# Substitutions in a minibinder against a DUF2268 protein

The target is a DUF2268 domain-containing protein from Megamonas hypermegale.

Target sequence: MKIFRLKLALNIELINLSIKYNTNLPKLVLGKKEGPYIGHYDYLNHVILLDPNKLHGQKEFFNALHHEFRHHWQWTHRHKDYMWWMDHYDELYKELYWFAPIEIDARLFASNKESYNGEVFDILPIEKVEQAYQQGFLMDACKSLADVLAQNY

Starting binder sequence: DYKKQLKKNKAIVKVLKGEKSDDPDMKKALKKAEDAVKKMEKAGEKNYKETDKDFQTPIDKILSAAYKADQ

Folding the sequences together gives this model.
Amino acid sequence: MKIFRLKLALNIELINLSIKYNTNLPKLVLGKKEGPYIGHYDYLNHVILLDPNKLHGQKEFFNALHHEFRHHWQWTHRHKDYMWWMDHYDELYKELYWFAPIEIDARLFASNKESYNGEVFDILPIEKVEQAYQQGFLMDACKSLADVLAQNY
Amino acid sequence: DYKKQLKKNKAIVKVLKGEKSDDPDMKKALKKAEDAVKKMEKAGEKNYKETDKDFQTPIDKILSAAYKADQ
């Protein structure tokens, strides 16, 4: 597929997502990204960046788009939950990367779309995240969340 | 919903203008989206009918056809 047609198709999908889930339209950028990232959501500027050199075929591009859009949705509709993790990103990233609730939510949304009920923030709401963090059980709480959701997804 | 469809058509216009494509299917989609916005603004919410093709931009179908032709 020609890259400019792919970018346009991704933008149309992004418009549909923003309307369906009631968000402002974030900007889509296709560009090279250093490090291991295939995609990125810049919450300061509301930009979704996808690296076309790390994504192969239409399916991977749409899956990455949905993943990063879900972070925009989290910023919009679960703002306190999302910003808590951003504020603790440097401290917690290496230990919780795969198990961070906001990442679990984004992966499940991208893989399951409408059949995913979005219950991450009901099972482990910000109050319980903060409590587990203060008590030293945050990793265990995040892993337990992942285990519960794996039984359903 | 009038507000959601108008928002969608305006967003499609913005994206298509930014691409500045010479592709005939993209130019057709842009014109359709611009016409839909114009007609929706003239009609207003009271005269809006979801089934009226004048208020819709079938962009997904146009892009899908262009994608297949480009393969």
């Amino acid at each position: 597929m020609k890259i400019f047609r792919l970018k346009l198709a991704l933008n149309i999908e992004l418009i549909n997502l923003s309307i369906k889930y009631n968000t402002n339209l974030p900007k889509l950028v296709l560009g090279k990204k250093e490090g291991p990232y295939i995609g990125h959501y810049d919450y300061l500027n509301h930009v979704i960046l996808l690296d076309p050199n790390k994504l192969h075929g239409q399916k991977e591009f749409f899956n990455a788009l949905h993943h990063e859009f879900r972070h925009h949705w989290q910023w919009t509709h679960r703002h306190k939950d999302y910003m808590w993790w951003m504020d603790h990103y440097d401290e917690l990233y290496k230990e919780l990367y795969w198990f961070a609730p906001i990442e679990i939510d984004a992966r499940l949304f991208a893989s399951n779309k409408e059949s995913y009920n979005g219950e991450v923030f009901d099972i482990l709401p910000i109050e319980k995240v903060e409590q587990a963090y203060q008590q030293g059980f945050l990793m265990d709480a995040c892993k337990s969340l992942a285990d519960v959701l794996a039984q359903n997804y | 919903d009038y507000k959601k469809q108008l928002k969608k058509n305006k967003a499609i216009v913005k994206v298509l203008k930014g691409e500045k494509s010479d592709d005939p299917d993209m130019k057709k989609a842009l014109k359709k989206a611009e016409d839909a916005v114009k007609k929706m603004e003239k009609a207003g919410e009271k005269n809006y009918k979801e089934t009226d093709k004048d208020f819709q931009t079938p962009i997904d179908k146009i892009l899908s056809a262009a994608y297949k032709a480009d393969q």

All structures and binding changes here are computed predictions, not measurements.

## Leu16Phe

Leu16, in the binder's first helix, rests against target Leu8. How does Leu16Phe change predicted binding?

It erodes predicted binding. The candidate has no reliable placement on the target, so its contacts are unknown. A rigid aromatic ring may fit poorly where a smaller, branched side chain meets Leu8.

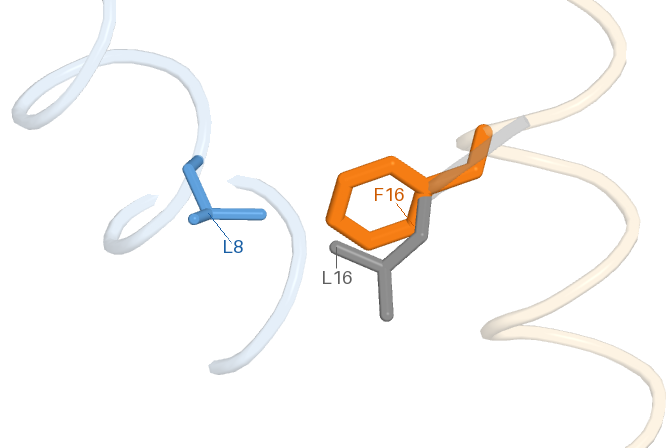
Leu16Phe beside target Leu8, with the old side chain in gray, the new one in orange and the target in blue. Here and below, any dashes link polar atoms that lie close in one sampled model; the text follows the consensus of the predictions, so the two can differ.

## Asp60Phe

Asp60, in the binder's third helix, has no consistent target contact. What effect does Asp60Phe have on predicted affinity?

Predicted affinity decreases, and the binding arrangement becomes uncertain. The contacts do not explain this, though the aspartate could be helping the binder's own fold.

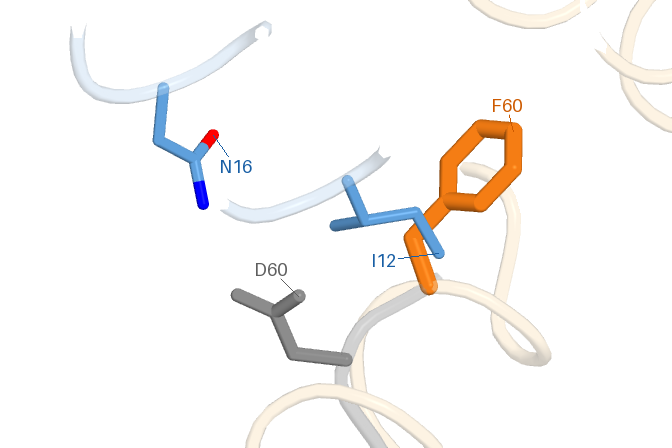
Asp60Phe with target Ile12 and Asn16.

## Val15Asp/Leu16Asn/Leu63Lys

In the binder's first helix, Val15 contacts target Asn11 and Ile15, and Leu16 contacts Leu8. Binder Leu63, in the third helix, lies against target Leu8, Ala9 and Ile12. Would these substitutions be a gain or a loss?

A predicted loss, with no dependable model of the complex. Polar and charged groups are costly to bury against a largely nonpolar helix face. That is the likely cause, although the blame cannot be divided among the substitutions.

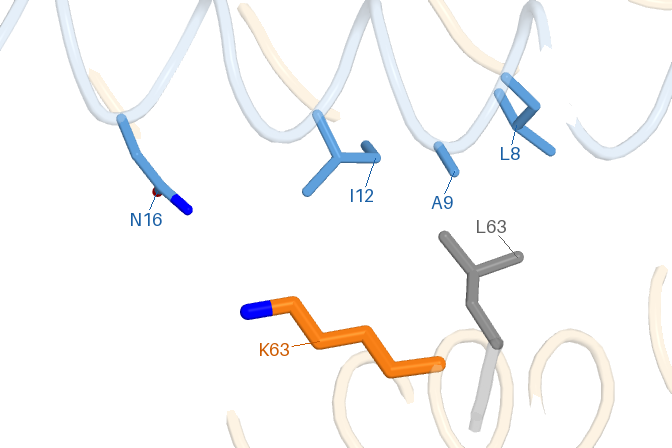
Leu63Lys laid onto the earlier design's pose, with target Leu8, Ala9, Ile12 and Asn16.

## Asp70Leu

Asp70, at the end of the binder's third helix, touches target Lys2. Gain, loss or no change from Asp70Leu?

Essentially no change is predicted. Leu70 meets target Leu6 and Gln58 instead, and binder Met26 picks up target Arg5. The new nonpolar contact may simply offset the loss of an acid near a lysine.

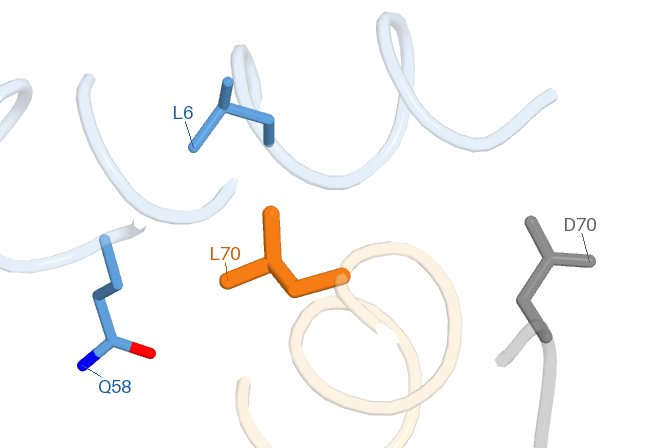
Asp70Leu with target Leu6 and Gln58, the old binder laid onto the new pose.

## Leu63Val/Tyr67Lys/Asp70Lys

Along the binder's third helix, Leu63 contacts target Leu8, Ala9 and Ile12, Tyr67 grazes Gln58, and Asp70 touches Lys2. If the budget covers only candidates expected to bind better, does this one qualify?

It does not; predicted binding is about flat. The shorter Val63 keeps only target Ile12, and Lys70 has no lasting partner. Lys67 makes a backbone hydrogen bond with target Gln58 and leans on Phe62, which may compensate.

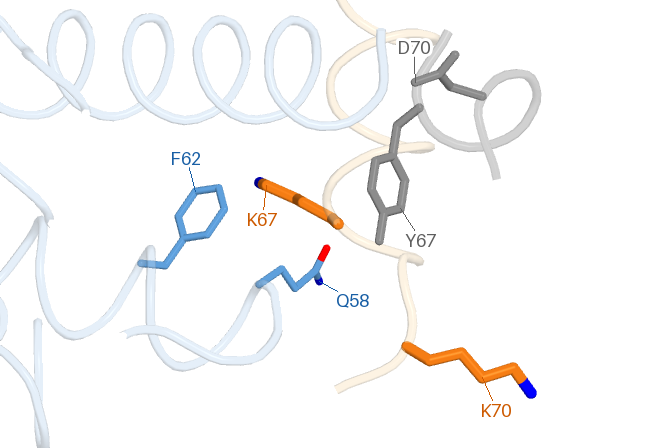
Asp70Lys and Tyr67Lys with target Gln58 and Phe62, the old binder laid onto the new pose.

## Lys7Glu/Asp60Leu/Leu63Val

Lys7, in the binder's first helix, brushes target Thr23. Binder Asp60 has no regular partner, while Leu63 covers target Leu8, Ala9 and Ile12. How does this combination change binding?

It weakens predicted binding and leaves the binder's position unresolved. Leu63Val was tolerated in different company, and Asp60Leu echoes the unfavorable Asp60Phe. Position 60 is therefore a suspect, but no substitution is isolated here.

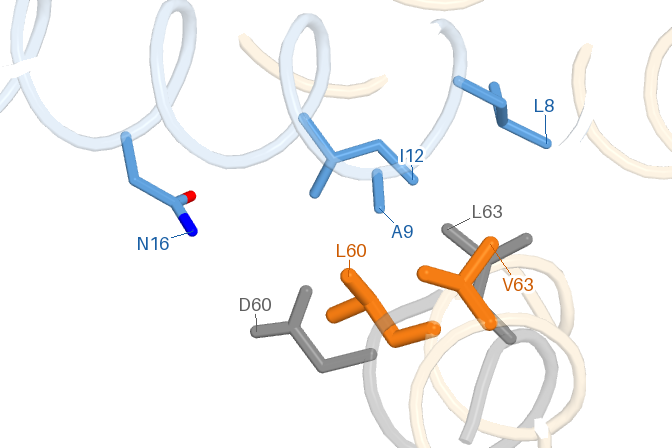
Leu63Val and Asp60Leu with target Leu8, Ala9, Ile12 and Asn16.

## Glu19Arg/Ala66Glu/Tyr67Lys

Glu19, in the binder's first helix, lightly touches target Lys7 and Asn11. In the third helix, Ala66 just reaches target Arg5, and Tyr67 skims Gln58. What do these substitutions do to affinity?

Computed affinity decreases, and no trustworthy arrangement emerges. Arg19 puts a positive charge near target Lys7, and Glu66 may be too large for the alanine's place. Either could contribute, as could Lys67 in this setting.

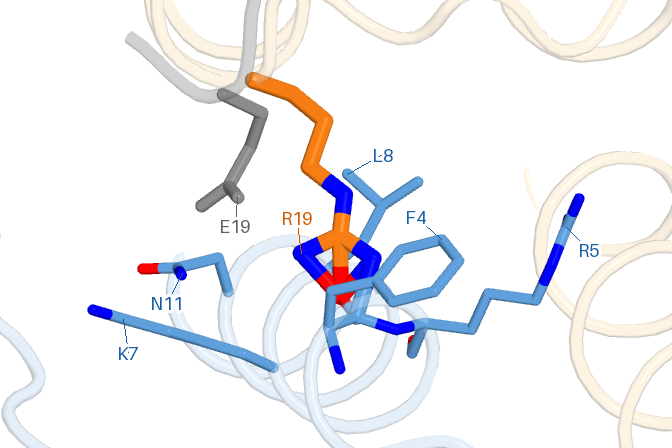
Glu19Arg with target Phe4, Arg5, Lys7, Leu8 and Asn11.

## Asp60Met

Binder Asp60 has no stable contact with the target. Would flexible, nonpolar methionine in its place be a gain or a loss?

A predicted loss, with the complex poorly defined. Phenylalanine, methionine and, in combination, leucine have all fared worse here. The common factor may be removal of a short, charged side chain, though no target contact accounts for its value.

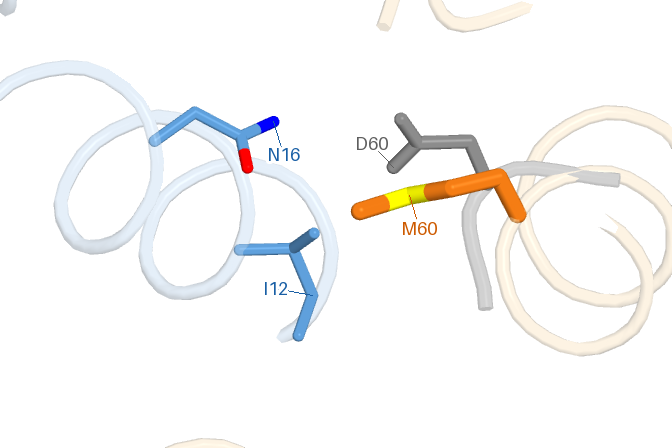
Asp60Met with target Ile12 and Asn16.

## Lys8Thr

Lys8, in the binder's first helix, hydrogen-bonds to target Asn16 and lies against Ile19. Gain, loss or no change from Lys8Thr?

Loss, according to the prediction, which cannot place the binder with confidence. Lysine offers a long hydrocarbon stem for Ile19 and an amino group for Asn16. Threonine is probably too short to do both jobs, and it also favors helices less.

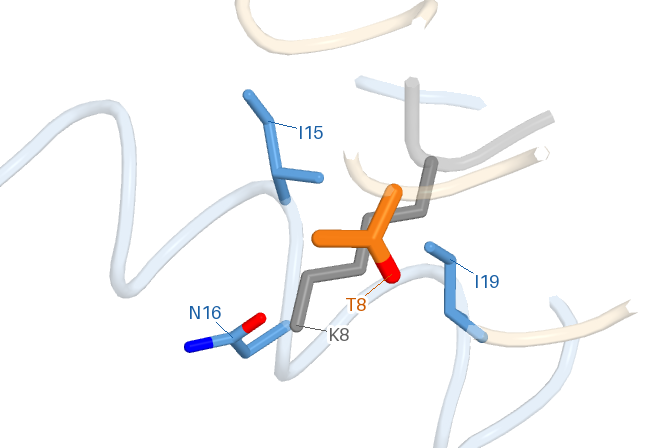
Lys8Thr with target Ile15, Asn16 and Ile19.

## Ile12Trp/Asp70Gln/Gln71Ile

Ile12, in the binder's first helix, makes glancing contact with target Ile12 and Ile15. Binder Asp70 touches target Lys2, and the terminal Gln71 has no fixed partner. Does this candidate earn a place in a budget reserved for improvements?

It does not; predicted binding goes down, and the docking is uncertain. Position 70 has already tolerated other residues, so crowding by the bulky tryptophan is a plausible, unproven explanation.

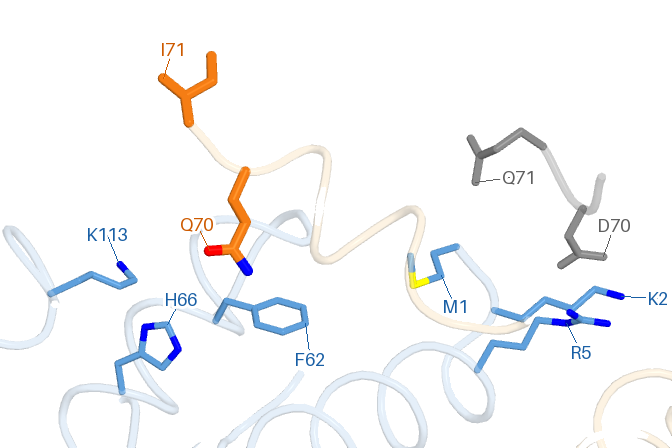
Asp70Gln and Gln71Ile laid onto the earlier design's pose, with target Met1, Lys2, Arg5, Phe62, His66 and Lys113.

## Ile12Glu

Binder Ile12 sits at the edge of contact with target Ile12 and Ile15. How does Ile12Glu change binding?

It erodes predicted binding, leaving no well-supported placement. A carboxylate gets no compensation from neighboring isoleucines. Together with the tryptophan candidate, this suggests that the position suits a nonpolar side chain of moderate size, even though its target contact is light.

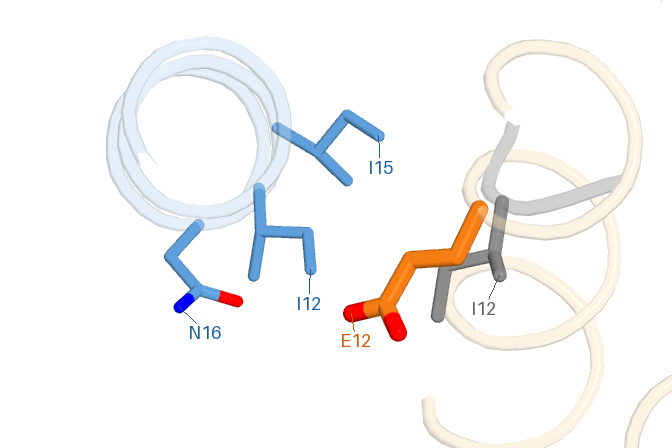
Binder Ile12Glu with target Ile12, Ile15 and Asn16.

## Tyr67Glu

Tyr67, in the binder's third helix, has only a marginal contact with target Gln58. What is the effect of Tyr67Glu on affinity?

Predicted affinity increases greatly, and this candidate becomes the parent sequence. Glu67 forms salt bridges with target Lys2 and Arg5 and also lies along Arg5. Elsewhere, binder Lys8 gains contact with target Ile15, Leu63 with Arg5, and Ala66 with Phe4.

Matching the positive charges at the target's N-terminus probably anchors the third helix and seats the wider interface. This fits the lack of improvement in both Lys67 candidates.

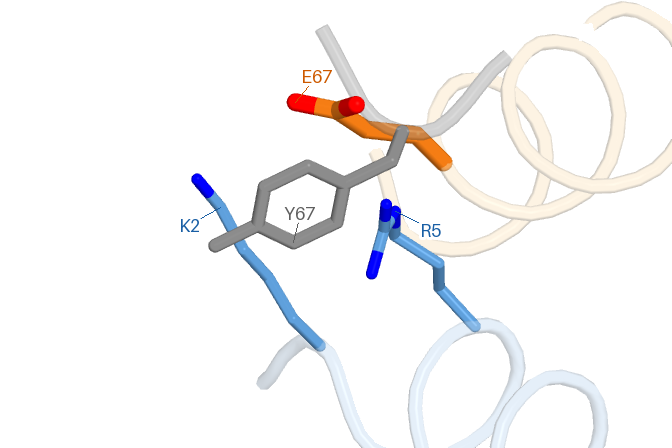
Tyr67Glu with target Lys2 and Arg5, the old binder laid onto the new pose.

## Ala11Leu/Pro24Lys/Thr57Val

Ala11, in the binder's first helix, contacts target Ile15. Binder Pro24, in the second helix, and Thr57, in a loop, have no persistent target contacts. Would these substitutions be a gain or a loss against the Glu67 parent sequence?

A predicted gain, and all three are carried into the new parent sequence. Leu11 keeps target Ile15 and extends to Leu25, while Lys24 and Val57 still lack partners. Fuller coverage of the nonpolar surface is the likeliest reason, but Leu11 is never tested alone, and the others could act through the binder's fold.

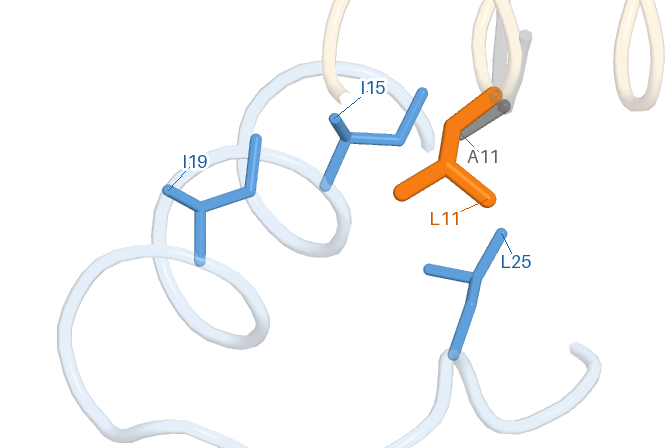
Ala11Leu with target Ile15, Ile19 and Leu25.

## Leu11Met/Glu67Val/Asp70Glu

In the parent sequence, Leu11 contacts target Ile15 and Leu25. Binder Glu67 lies against target Lys2 and Arg5, with a salt bridge to Arg5. Binder Asp70 now touches target Lys2 and Phe4 and hydrogen-bonds to the backbone of Phe4 and Arg5. Gain, loss or no change from replacing all three?

A large predicted loss. Met11 keeps the leucine's partners and adds target Ser18 and Ile19, but neither Val67 nor Glu70 holds on to the target. Binder Lys8 loses target Ile15 and its hydrogen bond to Asn16, and binder Met26 trades target Phe4 for Leu8. Binder Lys7 gains a hydrogen bond to the backbone of target Thr23, and Val15 gains Ile15.

The acidic anchor has probably come loose: valine cannot form a salt bridge, and glutamate may be too long for the aspartate's backbone bonds. Their separate effects remain unknown.

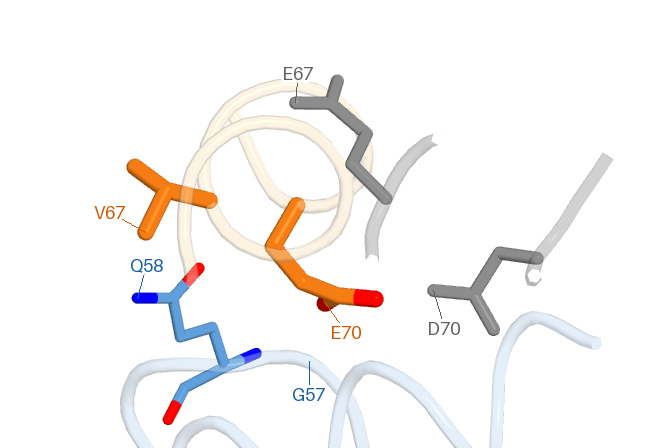
Asp70Glu and Glu67Val with target Gly57 and Gln58, the old binder laid onto the new pose.

## Pro58Met

Pro58, in the loop before the binder's third helix, makes no sustained target contact. With funds only for stronger binders, does Pro58Met qualify?

It does not; predicted binding goes down. Met58 finds no partner either. Binder Lys8 loses target Ile19, Ile59 loses Ile12, and Leu63 loses Ala9, although binder Ile12 gains target Ile12 and binder Ile62 gains Phe4. Proline's rigid backbone may help position the helix that follows it.

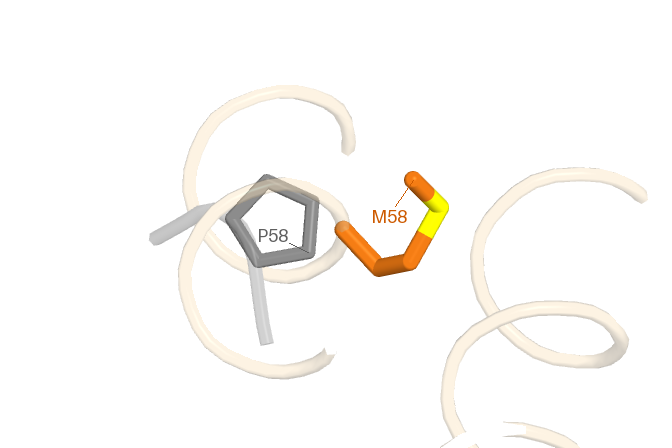
Pro58Met with the old binder laid onto the new pose and no target residue close enough to draw.

## Lys3Glu

Lys3, early in the binder's first helix, has no regular target contact. How does Lys3Glu change binding?

It leaves predicted binding about as it is, and the parent sequence stays. Glu3 likewise has no partner, so reversing the charge here probably matters little to the interface.

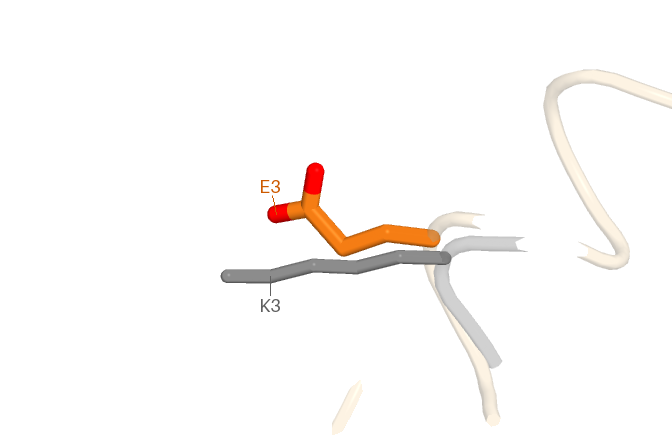
Lys3Glu, with no target residue close enough to draw.

## What the predictions favor

The best design carries Ala11Leu/Pro24Lys/Thr57Val/Tyr67Glu. It is predicted to bind far better than the starting binder, with a confidently modelled interface.

Final binder sequence: DYKKQLKKNKLIVKVLKGEKSDDKDMKKALKKAEDAVKKMEKAGEKNYKETDKDFQVPIDKILSAAEKADQ

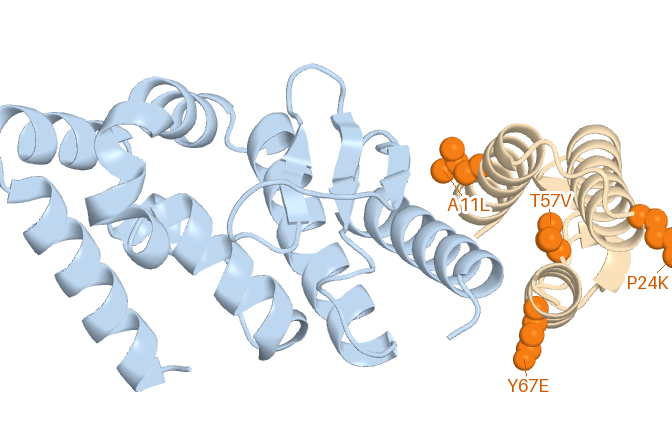
The final complex, with the target in pale blue, the binder in pale orange and side chains that differ from the start as orange spheres.

The predictions favor acids facing the target's basic N-terminus. Glu67 pairs with target Arg5 and gives the clearest improvement from a single substitution. Alongside it, the short Asp70 hydrogen-bonds to the backbone of target Phe4 and Arg5, while binder Glu19 forms a salt bridge with target Lys7.

Along the target's helix, they favor moderately sized nonpolar side chains. Binder Leu16, Ile59, Ile62 and Leu63 cover the patch of Leu8, Ala9 and Ile12. Leu11 reaches target Ile15 and Leu25, and Val15 meets Asn11. Binder Met26, Ala66 and Ala69 gather around target Phe4. Position 8 suits a long side chain with a polar tip, able to lie across target Ile15 and Ile19 and hydrogen-bond to Asn16.

The predictions argue against charges or bulky rings at binder positions 12 and 16 as tried here, against shortening Lys8, and against replacing Glu67 and Asp70 together. They also disfavor nonpolar replacements for Asp60 and the exchange of Pro58 for methionine, even though neither residue has a consistent hold on the target.